The target is a response regulator transcription factor from Actinomycetes, or possibly one domain of it: PGRTTLAPAVADRLMQRLRSPHSSLTQRETEVLSLVAEGLSNQGIGRRLHLTEGTVKSHLARIFAKLGVESRTAAVATATDLGLIRR

The starting binder is an antibody Fv: VH: QVQLVQSGAEVKKPGSSVKVSCKASGGTFSDSLSSWVRQAPGQGLEWMGRIILTFGMANYAQKFQGRVTITADKSTSTAYMELSSLRSEDTAVYYCARLTGFEDIFDNDPPVAVWGQGTAVTVSS VL: DIQMTQSPSSLSASVGDRVTITCRASQSIYKDLSWYQQKPGKAPKLLIYAAKNLQSGVPSRFSGSGSGTDFTLTITSLQPEDFATYYCQQRFIAPTTFGQGTKVEIK

Predicted starting complex, target first:
């Protein structure tokens, strides 16, 4: 298909890092990322989760740091490939 | 407007450490990445690592894992890169770069890449 | 790690020429590719982000295209100030690796 899975070495290294308790996605971060995958803006996510836009940005920054990504597209693609979020 | 000023050139002996500073002026500290890239003489650009300035969370290239530490001090708007156990092949110009935002964190705001002037580090016996 | 392979390693061109530089990723990086220009003794300068978006202040003769694994930087009418080395960088996942560079020299 048009989506390519992460190369095995890249996926293994990331999964190893994510096993640390301080580096795994929290439940809130998973919720935020799932809404990103649905196409919601930061404001839309904030309205849905009753968070300020600033708090949403903070969650995204943590998600990006934990996954080692620098975009919403990369975050969704990576998390989906690793089974951290669905759909 | 935003400028990154790096600490001055250094000459180091093998086995020692170097700590390069990167001070931002004219912009906000909290919504960018501090990335570190080096360039050996006559060679290309090599990504070393980055820190998410808001939370102090860093990622490093595997090649430097265990030898590099990237930190930030919000109060002085300064990021630091420390490389230990220096070898002659660490001779390079070290650059810091700041982005004013992740494209998608800010709902498709374009990233602004600002680079420091570079810090020459020479490792010789 | 995602390998970024640029071609050619160098090229010679004249003012006014159309120049094309390619960059291939070892896996899909979607659109998360940046192009940089670097002149001797200077820091790199961002030209293109997210594969095709021109950074503010960059002349319109520069353009980028591609997605997935294959990307292209095009300079449609080379100017004297464009003789430099060009790098691609994937910004999909850390380590956010660079291509080896393409040196554009005056013929």
């Amino acid at each position: 298909p048009g989506r390519t899975t992460l190369a095995p070495a890249v996926a293994d290294r990331l999964m190893q890092r994510l096993r640390s308790p301080h580096s795994s996605l929290t439940q809130r971060e998973t919720e935020v990322l799932s809404l990103v995958a649905e196409g919601l803006s930061n404001q839309g996510i904030g309205r849905r989760l009753h968070l300020t836009e600033g708090t949403v940005k903070s969650h995204l920054a943590r998600i990006f740091a934990k996954l080692g990504v620098e975009s919403r597209t990369a975050a969704v693609a990576t998390a989906t490939d690793l089974g951290l979020i669905r759909r | 407007q935003v400028q990154l000023v790096q600490s001055g050139a250094e000459v180091k002996k093998p086995g020692s450490s170097v700590k390069v500073s990167c001070k931002a002026s004219g912009g906000t500290f909290s919504d960018s990445l501090s990335s570190w890239v080096r360039q050996a003489p006559g060679q290309g650009l090599e990504w070393m690592g980055r820190i998410i300035l808001t939370f102090g969370m860093a990622n490093y290239a595997q090649k430097f894992q265990g030898r590099v530490t990237i930190t930030a001090d919000k109060s002085t708007s300064t990021a630091y890169m420390e490389l230990s156990s220096l070898r002659s092949e660490d001779t390079a110009v070290y650059y810091c770069a700041r982005l004013t935002g992740f494209e998608d964190i800010f709902d498709n705001d374009p990233p602004v890449a600002v680079w420091g002037q570079g810090t020459a580090v020479t490792v010789s016996s | 790690d995602i390998q970024m392979t640029q071609s050619p390693s160098s090229l010679s061109a004249s003012v006014g020429d159309r120049v094309t530089i390619t960059c291939r990723a070892s896996q899909s990086i979607y659109k998360d590719l940046s192009w940089y220009q670097q002149k001797p003794g200077k820091a790199p300068k961002l030209l293109i982000y997210a594969a095709k978006n021109l950074q503010s202040g960059v002349p319109s003769r520069f353009s980028g295209s591609g997605s997935g694994t294959d990307f292209t930087l095009t300079i449609t009418s080379l100017q004297p100030e464009d003789f430099a080395t060009y790098y691609c960088q994937q910004r999909f996942i850390a380590p956010t690796t660079f291509g080896q560079g393409t040196k554009v020299e005056i013929k």

The site on the target includes a helical face from Lys57 to Leu67, the following loop containing Glu70 and Ser71, and the helix that continues from Arg72. Asn42 and the N-terminal region around Leu6 flank it. In the starting design, VH covers the helical face, VL reaches the N-terminal region, and both chains meet Glu70.

Antibody residues carry a VH or VL label and are numbered sequentially along each chain; unlabelled residues belong to the target. Each candidate is made from, and compared with, the best design so far, called the template. All structures and effects on binding are computed predictions, not measurements.

## Candidate 1: VH F102I

VH Phe102, in CDR-H3, has no steady target contact in the starting design. Changing it to isoleucine leaves predicted binding about the same, so the template stays. The new side chain touches Glu70, but VH Ile105 loses Ala61 and VH Phe106 loses Lys57. The gain and the losses may cancel.

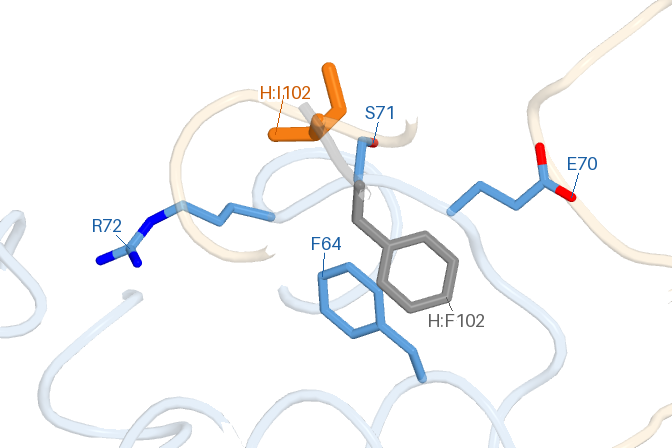
VH F102I near Phe64, Glu70, Ser71 and Arg72, with the old side chain in gray, the new one in orange and target residues in blue. Dashes in these pictures mark polar contacts in a single prediction; a bond that most other predictions lack is treated as absent in the text.

## Candidate 2: VH M57E, VL R91N and VL T96N

VH Met57 rests against Ala65, VL Arg91 forms a salt bridge with Glu70, and VL Thr96 grazes that same glutamate. With all three replaced, the candidate is predicted to bind far more weakly and is dropped. It cannot be placed on the target with confidence, so its contacts are unknown. Removing a charge partner of Glu70 and putting an acid against a nonpolar alanine are both plausible costs, but they cannot be separated.

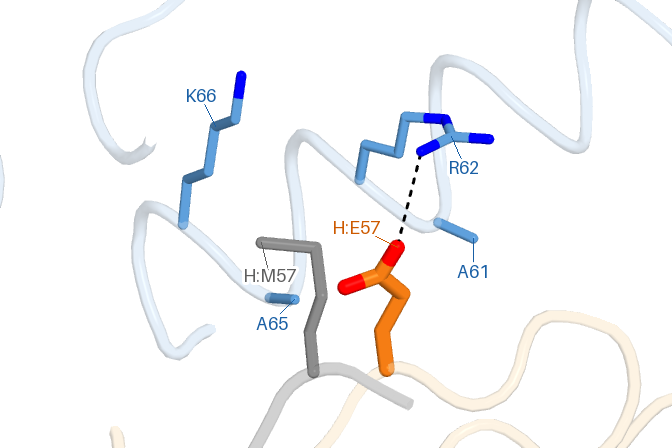
VH M57E, with Ala61, Arg62, Ala65 and Lys66.

## Candidate 3: VH I52G

In CDR-H2, VH Ile52 lies over Ala61 and Ala65, and glycine removes its side chain entirely. The predicted effect is roughly neutral, and the edit is not kept. VH Gly52 has no steady contact, and VH Arg50 and VH Asn59 lose their hydrogen bonds to the target backbone, while VH Arg50 settles against Glu70. Neither the isoleucine nor those hydrogen bonds appear essential.

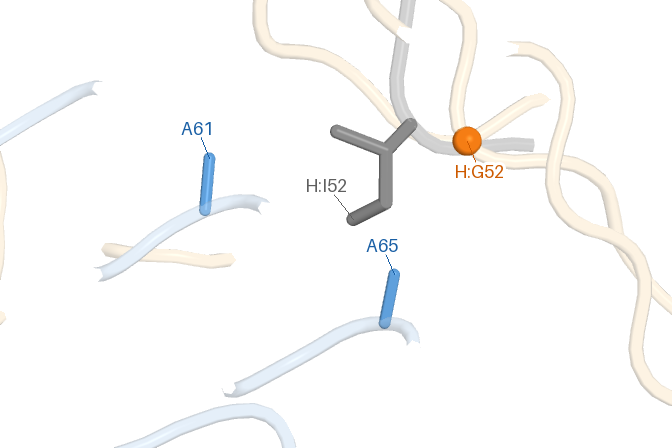
VH I52G, with Ala61 and Ala65.

## Candidate 4: VH N59S

VH Asn59 hydrogen-bonds to the backbone of Ala65. With the shorter serine, the candidate performs on a par with the template in silico and does not replace it. VH Ser59 makes no lasting contact, and VH Arg50 again loses its bond to the Phe64 backbone. These bonds may add little because water can satisfy the same groups.

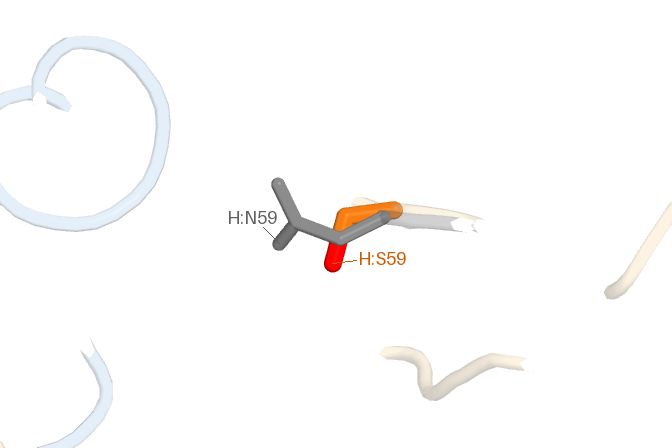
VH N59S, with the old binder laid onto the new pose and no target residue close enough to be drawn.

## Candidate 5: VH D104R

This edit reverses the charge of VH Asp104, which only brushes Ser71 and Arg72. Predicted binding hardly moves, and the template stands. The arginine finds no steady partner, and neighbouring VH Ile105 lets go of Asn42, Leu60 and Ala61. This part of CDR-H3 seems to contribute little in its current arrangement.

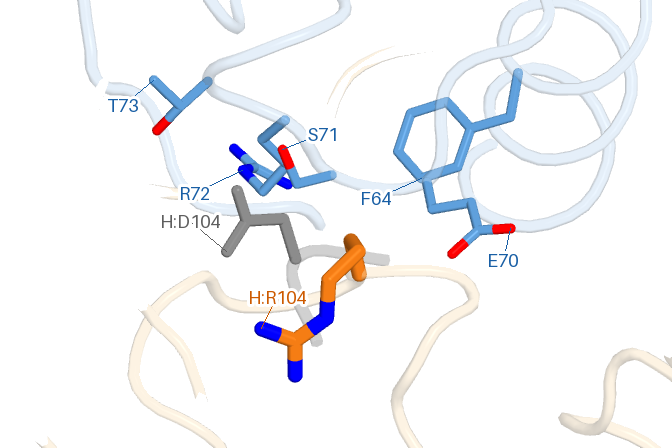
VH D104R, with Phe64, Glu70, Ser71, Arg72 and Thr73.

## Candidate 6: VL D32E

VL Asp32, in CDR-L1, hydrogen-bonds to Ser71, and glutamate lengthens it by one carbon. The candidate outperforms the template in silico and takes its place. VL Glu32 bonds to the same serine, so the contacts alone do not explain the gain. The longer side chain may reach the hydroxyl with better geometry.

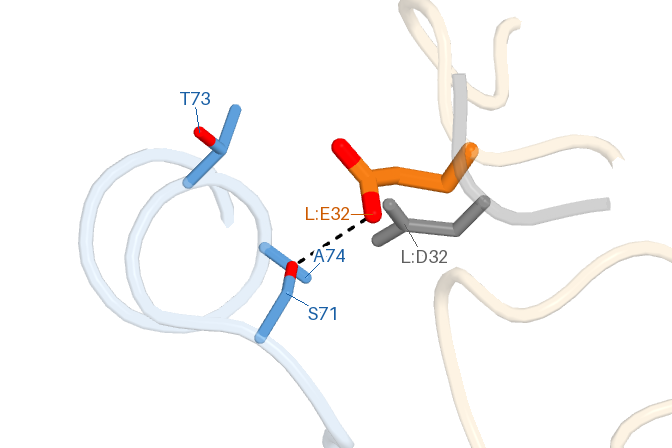
VL D32E, with Ser71, Thr73 and Ala74.

## Candidate 7: VL F92I

The ring of VL Phe92, in CDR-L3, spans Leu6, Ala74 and Ala77. Replacing it with isoleucine has a negative predicted effect, so phenylalanine stays. VL Ile92 reaches only Ala74. A smaller, branched side chain probably cannot cover this nonpolar patch between the N-terminal region and the helix.

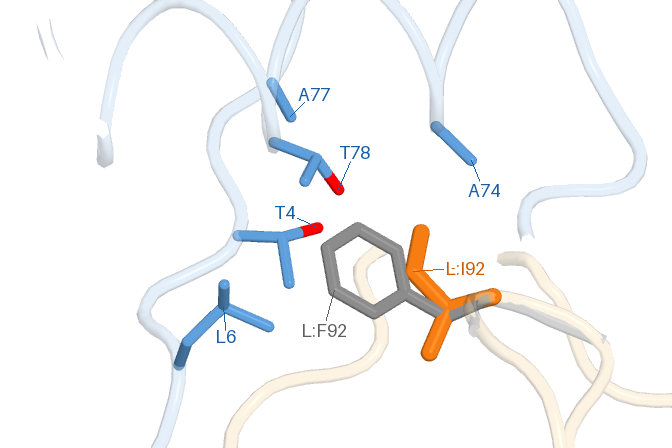
VL F92I, with Thr4, Leu6, Ala74, Ala77 and Thr78.

## Candidate 8: VH L33P

VH Leu33, in CDR-H1, leans against Glu70. The proline version is predicted to bind more weakly and is set aside. VH Pro33 makes no steady contact, and VH Met57 slips away from Arg62. Proline likely lacks the reach to support Glu70, and its constrained backbone may also disturb the loop.

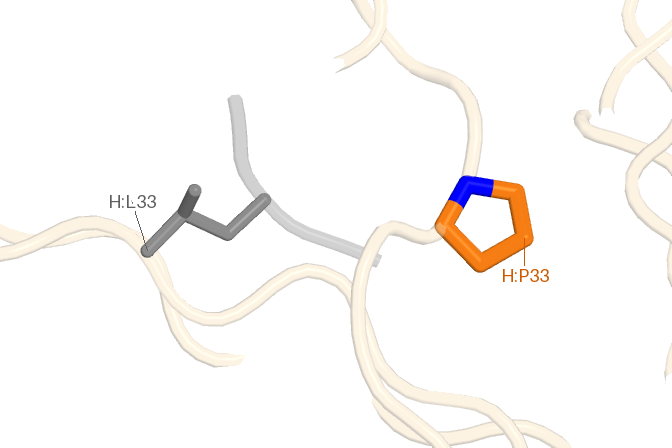
VH L33P, with the old binder laid onto the new pose and no target residue near enough to be drawn.

## Candidate 9: VH F55V

In the current template, VH Phe55 of CDR-H2 lies against Lys57, Ser58 and Ala61. Trimming it to valine has a positive predicted effect, and this becomes the template. VH Val55 sits against Ala61 and Arg62, and VH Met57 now reaches Lys66. Elsewhere, VH Asp107 loses its bond to Asn42 but also moves away from the like-charged Glu53. A compact nonpolar side chain may seat better on this helix, and the relief of charge repulsion could help too.

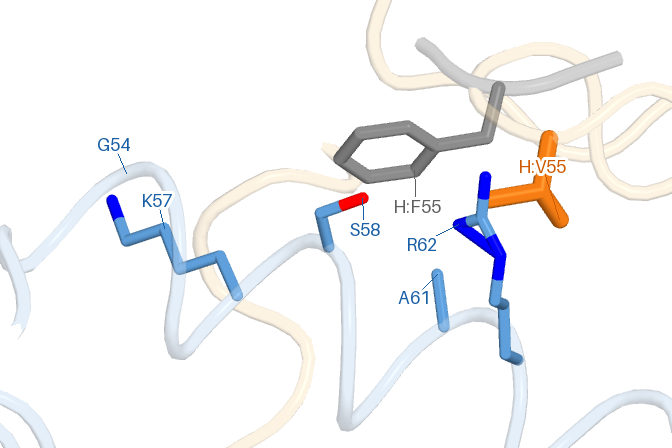
VH F55V, with Lys57, Ser58, Ala61 and Arg62.

## Candidate 10: VL E32N, F92L and I93L

VL Glu32 bonds to Ser71, VL Phe92 covers Leu6, Ala74 and Ala77, and VL Ile93 touches Val10. Edited together, they give a candidate that underperforms in silico and is discarded. VL Asn32 only skims Ser71, VL Leu92 retains just Ala74, and VL Leu93 shifts to Leu14 and Gly68. The salt bridge from VL Asp1 to Arg13 also disappears. The lost coverage at VL position 92 echoes candidate 7, though no single edit can be blamed.

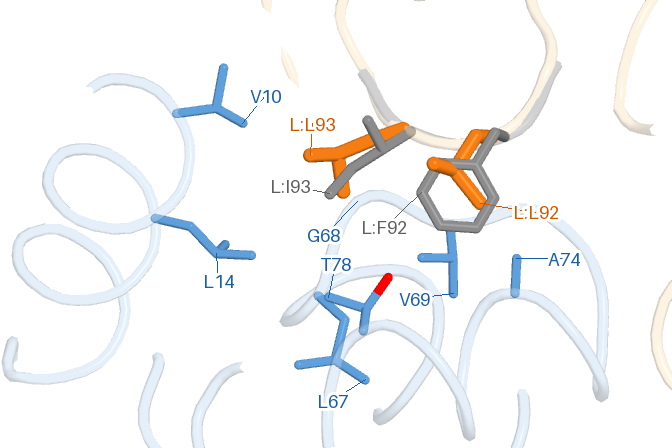
VL I93L and F92L, with Val10, Leu14, Gly68, Val69, Ala74 and Thr78.

## Candidate 11: VH I52W, VH M57F and VL Q27W

VH Ile52 contacts Phe64 and Ala65, while VH Met57 stretches across Arg62, Ala65 and Lys66. VL Gln27 touches Leu6 and hydrogen-bonds to the Ala7 backbone. Making all three aromatic has a negative predicted effect, and the template is retained.

VH Trp52 adds a contact with Glu70, and VL Trp27 spreads over Leu6, Ala7 and Pro8, but VH Phe57 keeps only Ala65. Rigid rings may fit less well than the side chains they replace, although which edit is costly remains open.

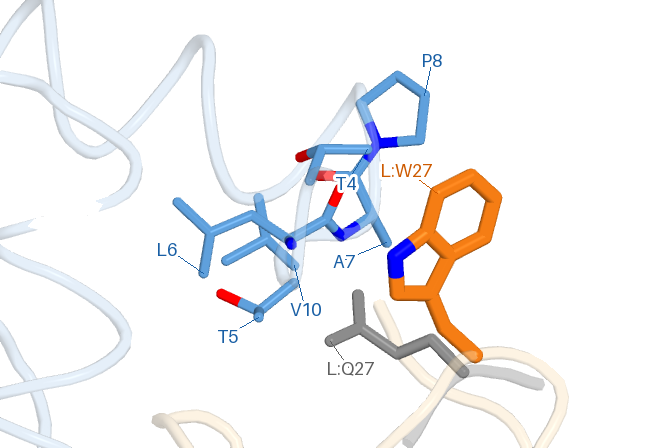
VL Q27W, with Leu6, Ala7, Pro8 and Val10.

## Candidate 12: VL Y30H

VL Tyr30 rests on Thr73 and Ala77. Histidine makes no appreciable difference to predicted binding and is not carried forward. It keeps Ala77 and trades Thr73 for Thr4, with which it forms a hydrogen bond. Either ring appears adequate here.

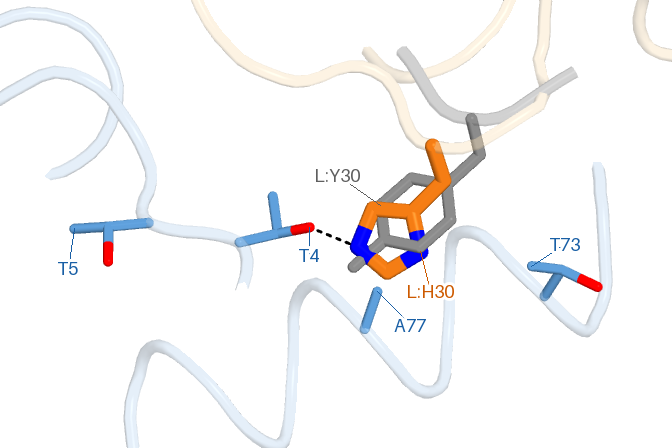
VL Y30H, with Thr4, Thr5, Thr73 and Ala77.

## Candidate 13: VH V55N

VH Val55, which contacts Ala61 and Arg62, becomes the similarly sized but polar asparagine. Binding is predicted to be weaker, so valine remains. VH Asn55 makes only glancing contact with those residues. Taken with candidate 9, this suggests that small size is not enough and that the helix prefers a nonpolar partner here.

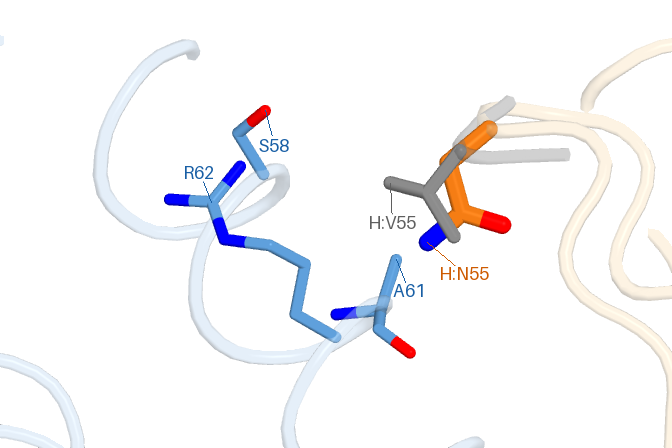
VH V55N, with Ser58, Ala61 and Arg62.

## Candidate 14: VH I105D, VL I93L and VL T96H

By now VH Ile105 only grazes Arg72. VL Ile93 contacts Val10, and VL Thr96 lies at the fringe of Glu70. With these three edits, the candidate is predicted to bind more tightly and becomes the template.

VH Asp105 fits against Ser41 and Asn42, hydrogen-bonds to the side chain and backbone of Asn42, and forms a salt bridge with Arg72, though it also sits near the like-charged Glu53. VL His96 presses against Glu70 and hydrogen-bonds to it, while VL Leu93 moves to Gly68. Turning marginal contacts into matched polar ones is a likely reason for the gain, but the credit belongs to the set.

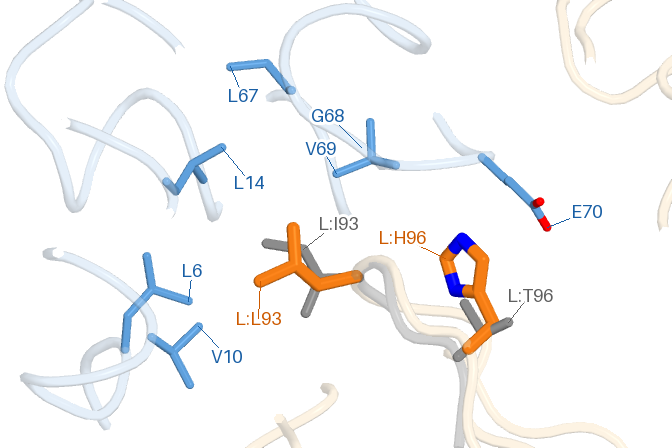
VL I93L and T96H, with Val10, Leu14, Gly68, Val69 and Glu70.

## Candidate 15: VH D104E, VL F92L and VL H96S

In this template, VH Asp104 has a salt bridge with Lys57. VL Phe92 still covers Leu6, Ala74 and Ala77, and VL His96 bonds to Glu70. The predicted effect of editing all three is strongly negative, and none is kept.

VH Glu104 preserves the salt bridge and bonds to Asn42, but it approaches Glu53, and VH Asp105 loses its own hydrogen bonds to Asn42. VL Leu92 again holds only Ala74, and VL Ser96 scarcely reaches Glu70. Weakening several parts of the interface at once probably accounts for the size of the drop.

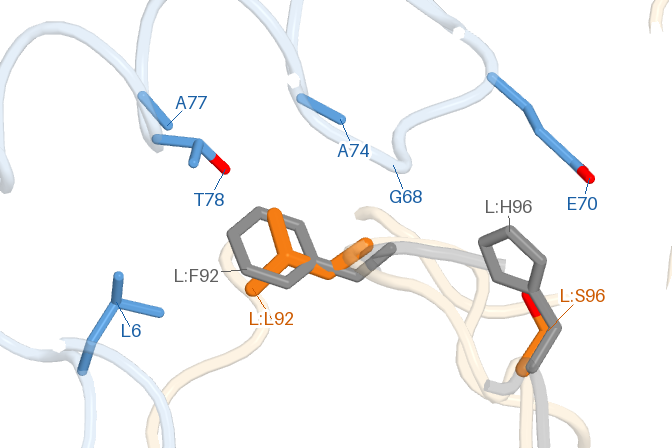
VL F92L and H96S, with Leu6, Glu70, Ala74 and Ala77.

## Candidate 16: VH N59S, VL Q27G and VL L93M

VH Asn59 bonds to the Ala65 backbone, VL Gln27 engages Leu6 and Ala7, and VL Leu93 lies against Gly68. The edited candidate underperforms by a wide margin in silico, leaving the template in place.

VH Ser59 and VL Gly27 have no steady contacts. VL Met93 turns to Leu6 and Val10, and VL Ala94 loses its packing against Gly68. Since VH N59S alone was neutral on an earlier template, suspicion falls on the VL edits, though neither is isolated.

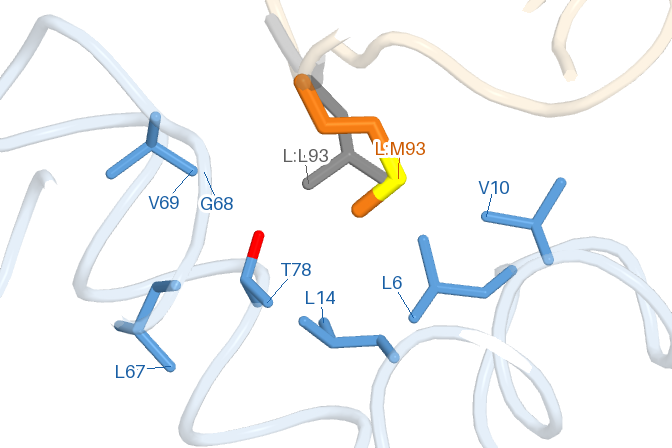
VL L93M, with Leu6, Val10, Leu14 and Gly68.

## Candidate 17: VH R50S

VH Arg50 lies alongside Glu70 and forms a salt bridge with it. With serine there, the candidate is predicted to bind more weakly and is not adopted. VH Ser50 has no steady contact, and a new touch between VH Ile52 and Ala61 does not make up for it. The likely cost is losing a long, positive partner for Glu70.

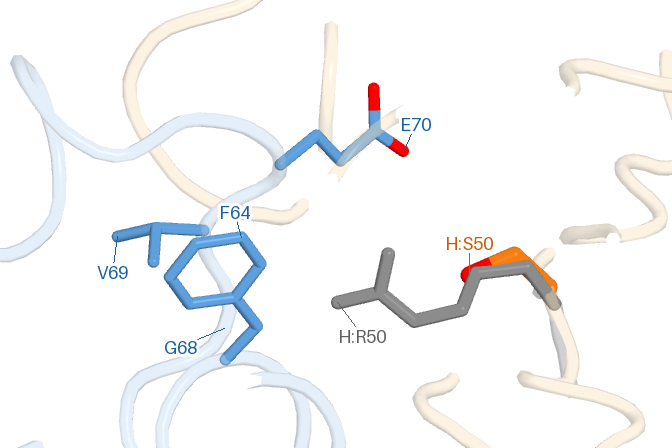
VH R50S, with Phe64, Gly68, Val69 and Glu70.

## The final design

The best design is candidate 14, which carries VH F55V and I105D along with VL D32E, I93L and T96H: VH: QVQLVQSGAEVKKPGSSVKVSCKASGGTFSDSLSSWVRQAPGQGLEWMGRIILTVGMANYAQKFQGRVTITADKSTSTAYMELSSLRSEDTAVYYCARLTGFEDDFDNDPPVAVWGQGTAVTVSS VL: DIQMTQSPSSLSASVGDRVTITCRASQSIYKELSWYQQKPGKAPKLLIYAAKNLQSGVPSRFSGSGSGTDFTLTITSLQPEDFATYYCQQRFLAPHTFGQGTKVEIK

Its modelled interface is confident, and it is predicted to bind far more tightly than the starting design.

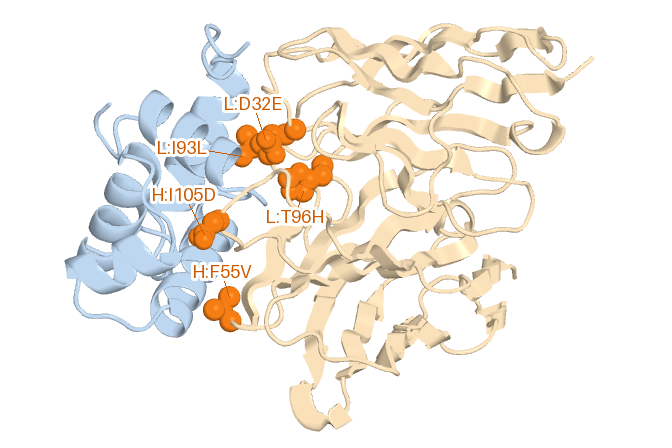
The whole final complex, with the target in pale blue, the binder in pale orange and side chains that differ from the start as orange spheres.

## What this target wants

The predictions favor a binder that surrounds Glu70. VH Arg50 and VL Arg91 supply positive charge, VL His96 a hydrogen bond and VH Leu33 nonpolar support. Single edits back the importance of VH Arg50 and VH Leu33, while the evidence for the other two comes from combinations. Next door, Ser71 is better served by glutamate than aspartate at VL position 32.

The nonpolar patches call for different sizes. Leu6, Ala74 and Ala77 favor a broad ring such as VL Phe92, whereas Ala61 and Arg62 favor the compact VH Val55 over either phenylalanine or asparagine.

Acidic CDR-H3 residues appear to suit the target's basic ones, with VH Asp104 at Lys57 and VH Asp105 between Asn42 and Arg72, although Glu53 nearby may penalize extra negative charge. VL Gln27 at Leu6 and Ala7, VL Leu93 and VL Ala94 at Gly68, and VH Met57 along the helix are sensible to keep, though none is tested alone.

VH positions 52, 59 and 102 and VL position 30 tolerate the single edits tried on earlier templates. The predictions argue against shortening the side chains around Glu70, shrinking VL Phe92, making VH position 55 polar, or adding several bulky rings at once.